Researcher: The target is a DUF4345 domain-containing protein from Frankia.

Target sequence: MDDDRERRLAILCQLTGATCVAISAFHLALGTNRTVLGAGDVTASVDSHERFVLTIFGGYGLAWLRAARGRPVAVDEVRALSALMAAGGASRLISLAHRGRPHWFHLLLAGVEFALPAATIALTHGELPAGTRDVRPREDGAIA

Starting nanobody, numbered sequentially like the target: EVQLVESGGGLVQAGGSLRLSCVASGISLSPLGVAWYRQPPGNERDWVATINIVDTDDADSVKGRFTVSRDNAKNTLYLQMNSLEPEDTATYYCWDELHDIWGQGTLVTVSS

Modeller: All structures and binding effects here are model predictions, and experiments might show something different.

Researcher: The first round changes the binder's G to L at position 33 and L to M at position 98. Is it a worse binder than the starting design?

Modeller: Yes, it is predicted to bind worse. Originally, G33 in CDR1 makes a backbone hydrogen bond to target Q14, while L98 in CDR3 makes one to target R7 and rests against target I11. The variant has no reliable pose. Leucine may crowd position 33, but either mutation could be responsible.

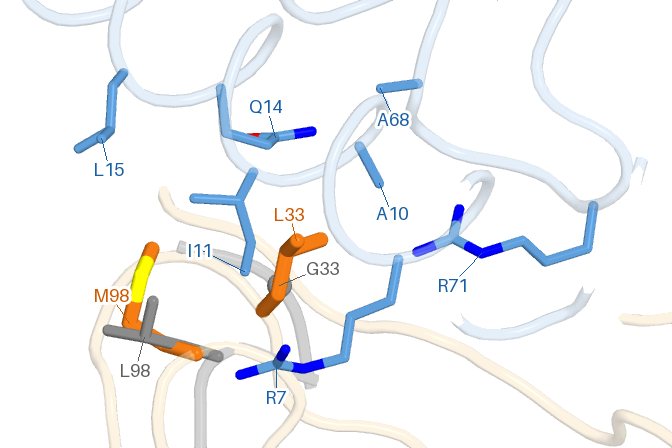
G to L at 33 and L to M at 98 near target R7, I11 and Q14, with old side chains gray, new ones orange and target residues blue. The close-ups each come from a single predicted structure, whose polar contacts are dashed; the discussion ignores those that don't recur across predictions.

Researcher: Can D to G at position 100 out-bind the current lead, still the starting design?

Modeller: No, the prediction is a tie. Binder D100 in CDR3 lies against target R7 and forms a salt bridge with target R136. Glycine only grazes R7, the pose moves, and binder E97 loses its hydrogen bond to target Q14. Those contacts seem dispensable here, though we keep D100.

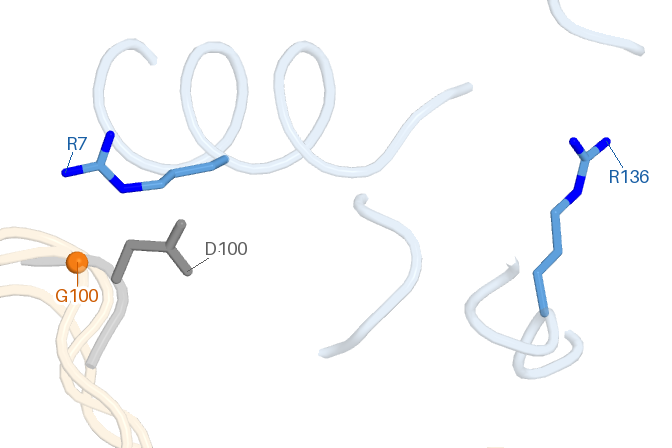
D to G at 100, with target R7 and R136.

Researcher: What is the net effect of V to T at position 54 plus E to K at position 97?

Modeller: A large predicted loss. Binder V54 in CDR2 packs against target L65. Binder E97 in CDR3 hydrogen-bonds to target Q14 and, through its backbone, to R7, and pairs with target R71. No dependable pose remains. Lysine beside arginine could be repulsive, and threonine adds polarity to a hydrophobic contact, but their effects can't be separated.

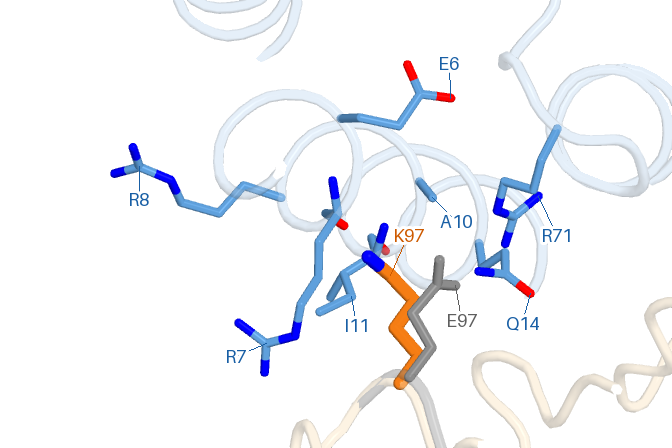
E to K at 97, laid onto the earlier pose near target R7, Q14 and R71.

Researcher: How does binding shift, if at all, with E to D at position 97 and D to Q at position 100?

Modeller: Predicted binding shifts sharply downward, and the binder can't be placed with confidence. Aspartate shortens the side chain that reaches target Q14 and R71, while glutamine removes the charge that pairs with target R136. This pair alone doesn't tell us which matters.

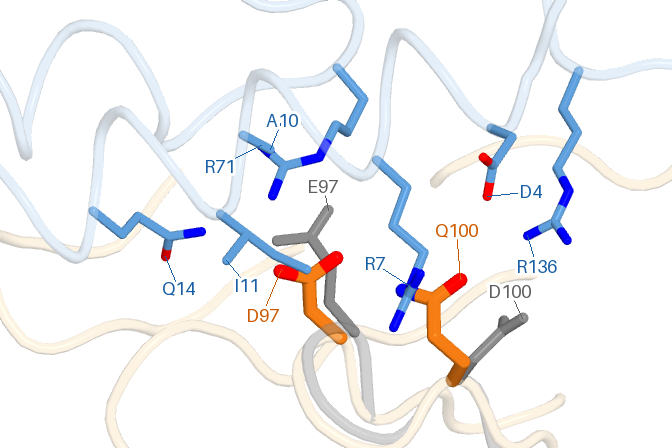
E to D at 97 and D to Q at 100, laid onto the earlier pose near target R7, Q14, R71 and R136.

Researcher: With only E to D at position 97, does binding go down?

Modeller: Yes, steeply in the prediction, again without a convincing pose. This mutation is enough by itself. Aspartate keeps the charge but is one carbon shorter, so glutamate's reach probably matters for engaging target Q14 and R71.

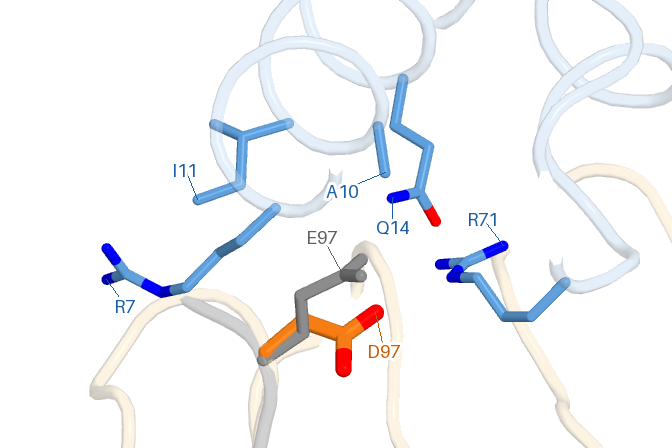
E to D at 97, laid onto the earlier pose near target Q14 and R71.

Researcher: How does I to L at position 53, with T to S at position 56, look for binding?

Modeller: Promising: predicted binding improves. In CDR2, binder I53 only brushes target A18, whereas L53 nestles against both A18 and L65. Position 56 skims target R69 before and after, and binder D55 gains packing against R69. A snugger hydrophobic fit is plausible, though neither mutation is isolated. Both carry into the new lead.

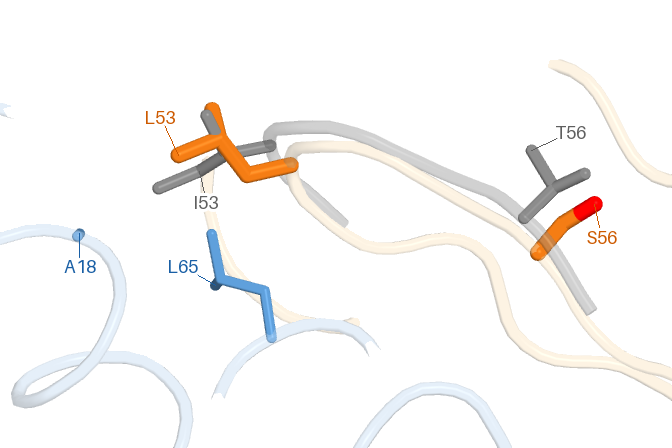
I to L at 53 and T to S at 56, with target A18 and L65.

Researcher: Is the binder worse than the current lead after L to F at position 53?

Modeller: Yes, its predicted binding is weaker. Phenylalanine keeps leucine's contact with target A18 but loses L65, and the pose shifts. The rigid ring may fit poorly between these helical residues, so L53 stays.

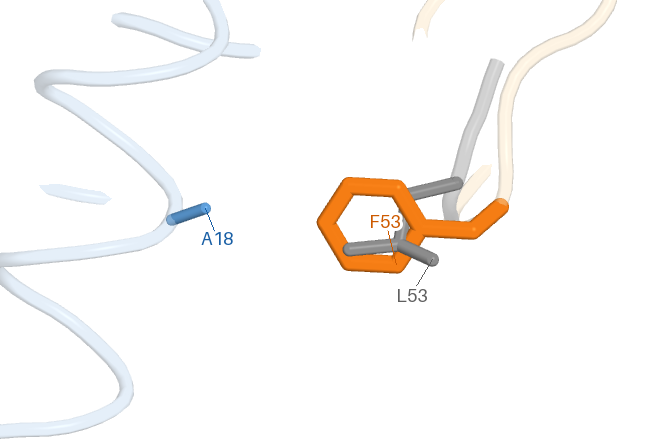
L to F at 53 beside target A18, with the old binder laid onto the new pose.

Researcher: Can D to K at position 55 out-bind the current lead?

Modeller: No, it is predicted to fall far short. In the lead, binder D55 in CDR2 forms salt bridges with target R66 and R69. Lysine yields no trustworthy pose, probably because it brings positive charge to an already positive patch.

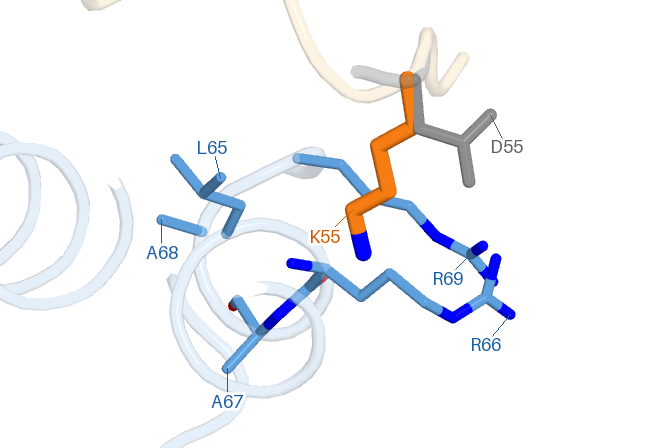
D to K at 55, laid onto the earlier pose near target R66 and R69.

Researcher: What is the net effect of V to M at position 34 and L to I at position 53?

Modeller: Essentially none is predicted, so the lead stands. Position 34 in CDR1 has no lasting target contact with either residue. Isoleucine at 53 now packs against target A18 and L65 just as leucine does, which cautions against crediting leucine alone for the earlier gain.

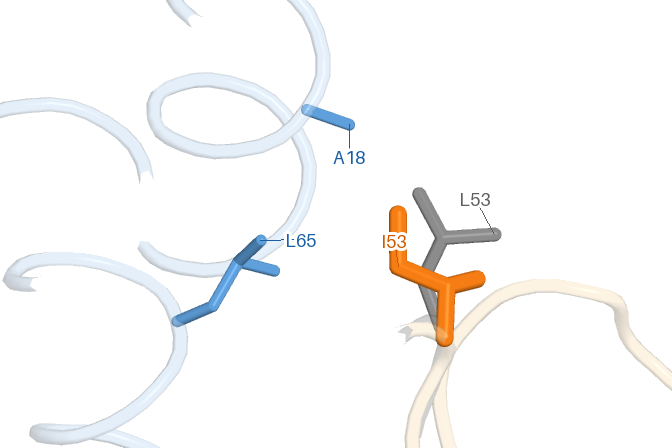
L to I at 53 beside target A18 and L65, with the old binder laid onto the new pose.

Researcher: Which way does binding shift, if any, with D to S at position 55?

Modeller: Far downward in the prediction, with no settled pose. Serine is small and polar but can't replace aspartate's salt bridges to target R66 and R69. Since both neutral and positive replacements fare badly, the negative charge itself seems important.

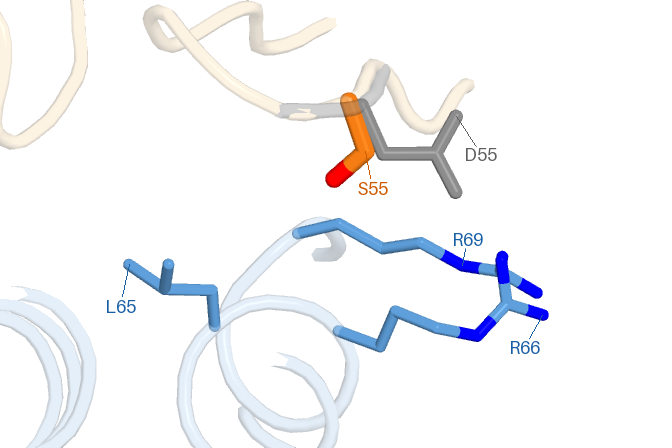
D to S at 55, laid onto the earlier pose near target R66 and R69.

Researcher: After L to K at position 98, does binding drop?

Modeller: Yes, predicted binding drops heavily, and the pose becomes uncertain. Binder L98 gives target I11 a hydrophobic partner while its backbone bonds to target R7. Lysine would put a positive charge near both, which probably suits neither.

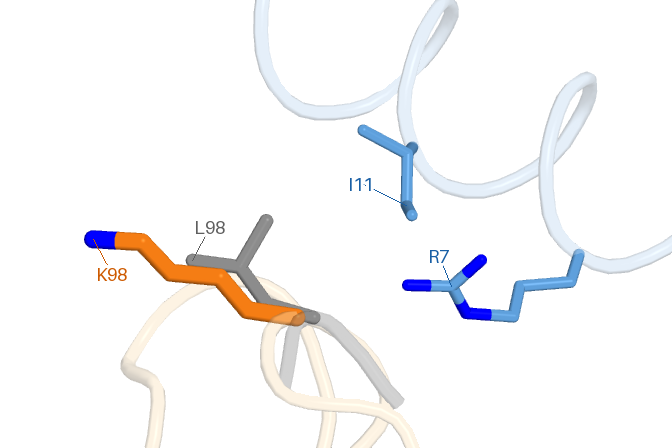
L to K at 98, laid onto the earlier pose near target R7 and I11.

Researcher: How do L to A at position 53 and L to I at position 98 look together?

Modeller: Poor; predicted binding deteriorates. Alanine gives up the packing against target A18 and L65, while isoleucine preserves leucine's contacts with target R7 and I11. The lost packing is the visible suspect, but isoleucine's different branching may also cost something.

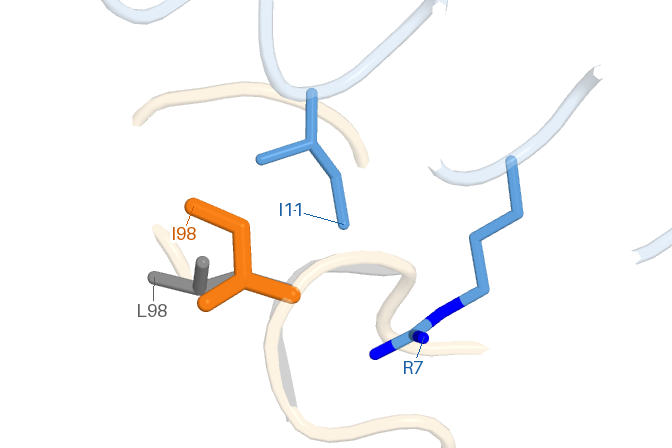
L to I at 98 beside target R7 and I11, with the old binder laid onto the new pose.

Researcher: Does G to A at position 33 make a worse binder than the current lead?

Modeller: No, it is predicted to bind better, and A33 carries forward. The backbone hydrogen bond to target Q14 persists as the pose adjusts. No new contact explains the gain. Alanine may steady the loop while remaining small enough to fit where leucine perhaps can't.

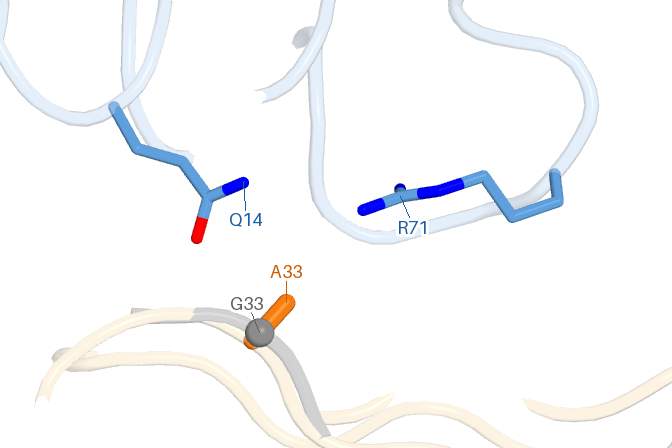
G to A at 33 near target Q14 and R71, with the old binder laid onto the new pose.

Researcher: Can L to I at position 98 with D to G at position 100 beat the current lead?

Modeller: No, it falls far behind in the prediction. Binder I98 retains the contacts with target R7 and I11. Glycine loses most of D100's packing against R7, while binder E97 picks some up. These changes hardly explain so large a loss. G100 was tolerated in the starting design, so isoleucine, the combination or the changed background could be responsible.

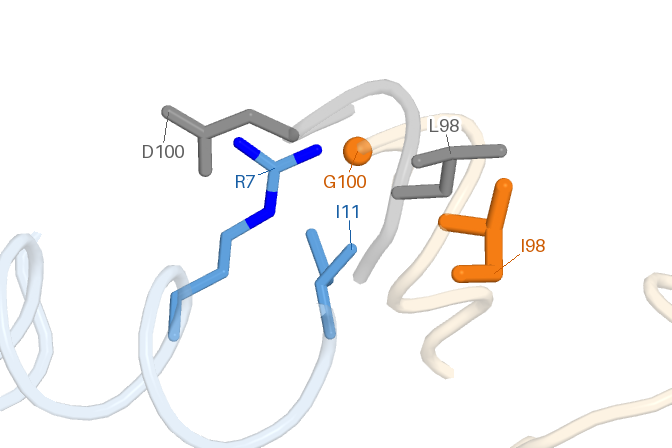
L to I at 98 and D to G at 100, with target R7 and I11.

Researcher: What is the net effect of L to W at position 32 and H to E at position 99?

Modeller: A large loss in predicted binding, with no clear pose. Binder L32 in CDR1 sits against target Q14 and L15, while H99 in CDR3 only grazes target R7. Tryptophan may be too bulky against that helix, though glutamate can't be ruled out.

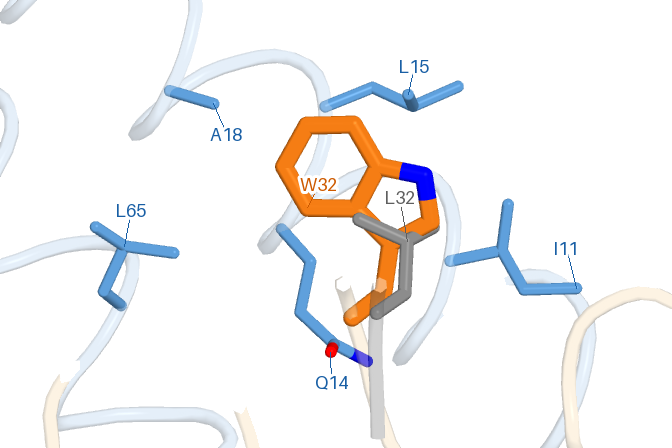
L to W at 32, laid onto the earlier pose near target Q14 and L15.

Researcher: Does binding shift with V to L at position 34?

Modeller: It shifts upward in the prediction, and L34 joins the lead. Neither residue makes steady contact with the target, so the contacts offer no explanation. Leucine might pack better within the nanobody and support CDR1.

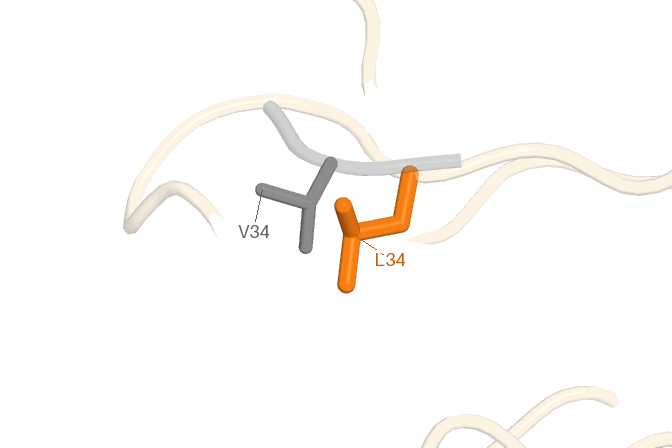
V to L at 34, with no target residue close enough to draw.

Researcher: Does binding go down after W to H at position 95?

Modeller: Yes, a long way in the prediction. Binder W95 in CDR3 packs against target R7, whereas histidine scarcely reaches it. The pose moves, and a new salt bridge from binder D100 to R7 doesn't compensate. Tryptophan's broad ring probably offers arginine a better surface.

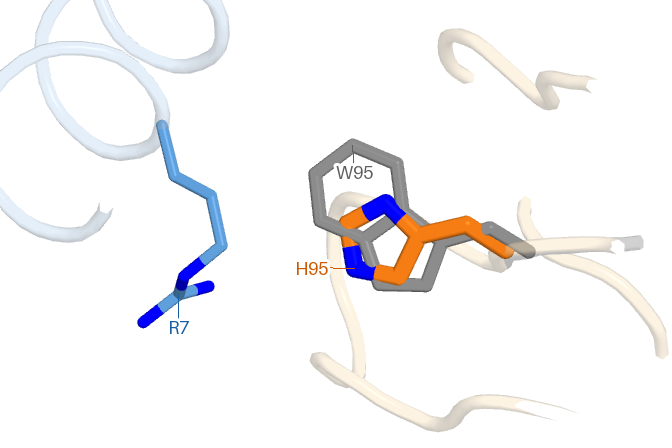
W to H at 95, with target R7.

Researcher: How does L to R at position 32 look?

Modeller: Very poor: predicted binding falls sharply, and no credible pose emerges. Leucine's packing against target Q14 and L15 probably calls for a compact hydrophobic side chain, and arginine is long and charged.

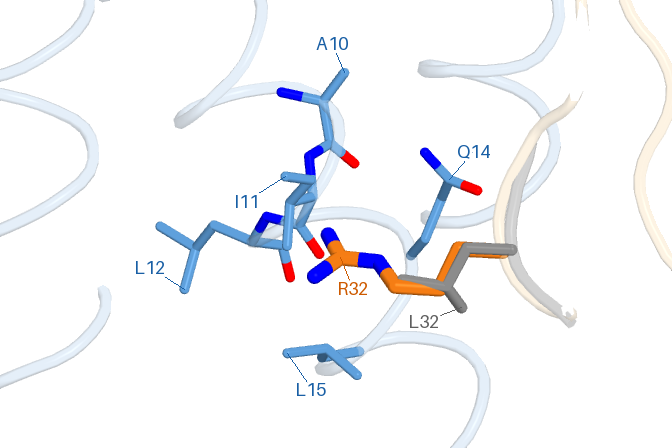
L to R at 32, laid onto the earlier pose near target Q14 and L15.

Researcher: Which design is best overall, and what does this target want?

Modeller: The best carries G to A at position 33, V to L at 34, I to L at 53 and T to S at 56. It is predicted to bind far better than the start, with a confidently modelled interface.

Final sequence: EVQLVESGGGLVQAGGSLRLSCVASGISLSPLALAWYRQPPGNERDWVATINLVDSDDADSVKGRFTVSRDNAKNTLYLQMNSLEPEDTATYYCWDELHDIWGQGTLVTVSS

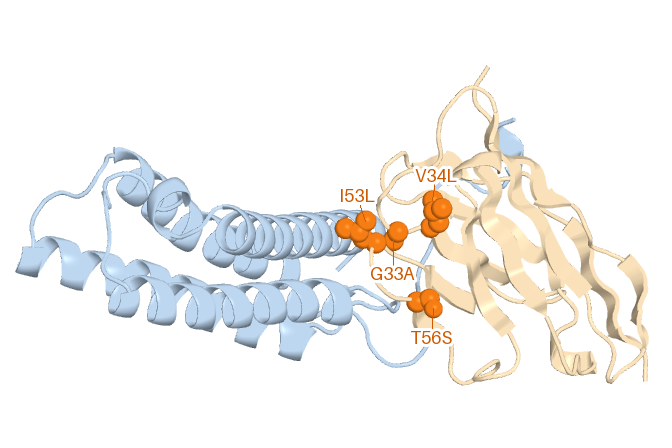
The final complex, with the target pale blue, the binder pale orange and side chains that differ from the start as orange spheres.

Modeller: The predictions favor acidic side chains facing the target's arginines: binder D55 at target R69, and the full length of binder E97 at target R71 and Q14. They also favor hydrophobic packing, with binder L32 against target Q14 and L15, L98 against target I11, and W95 against target R7. Binder position 53 suits leucine or isoleucine near target A18 and L65, while alanine at 33 and leucine at 34 probably help indirectly.

Binder W47, T50, N52, V54 and D57 also contact the target between L65 and R71, but none is varied alone, so their preferences remain open. The predictions argue against positive charge at binder positions 32, 55 and 98, and probably 97, and against neutralizing D55, shortening E97, shrinking W95 or putting phenylalanine at 53.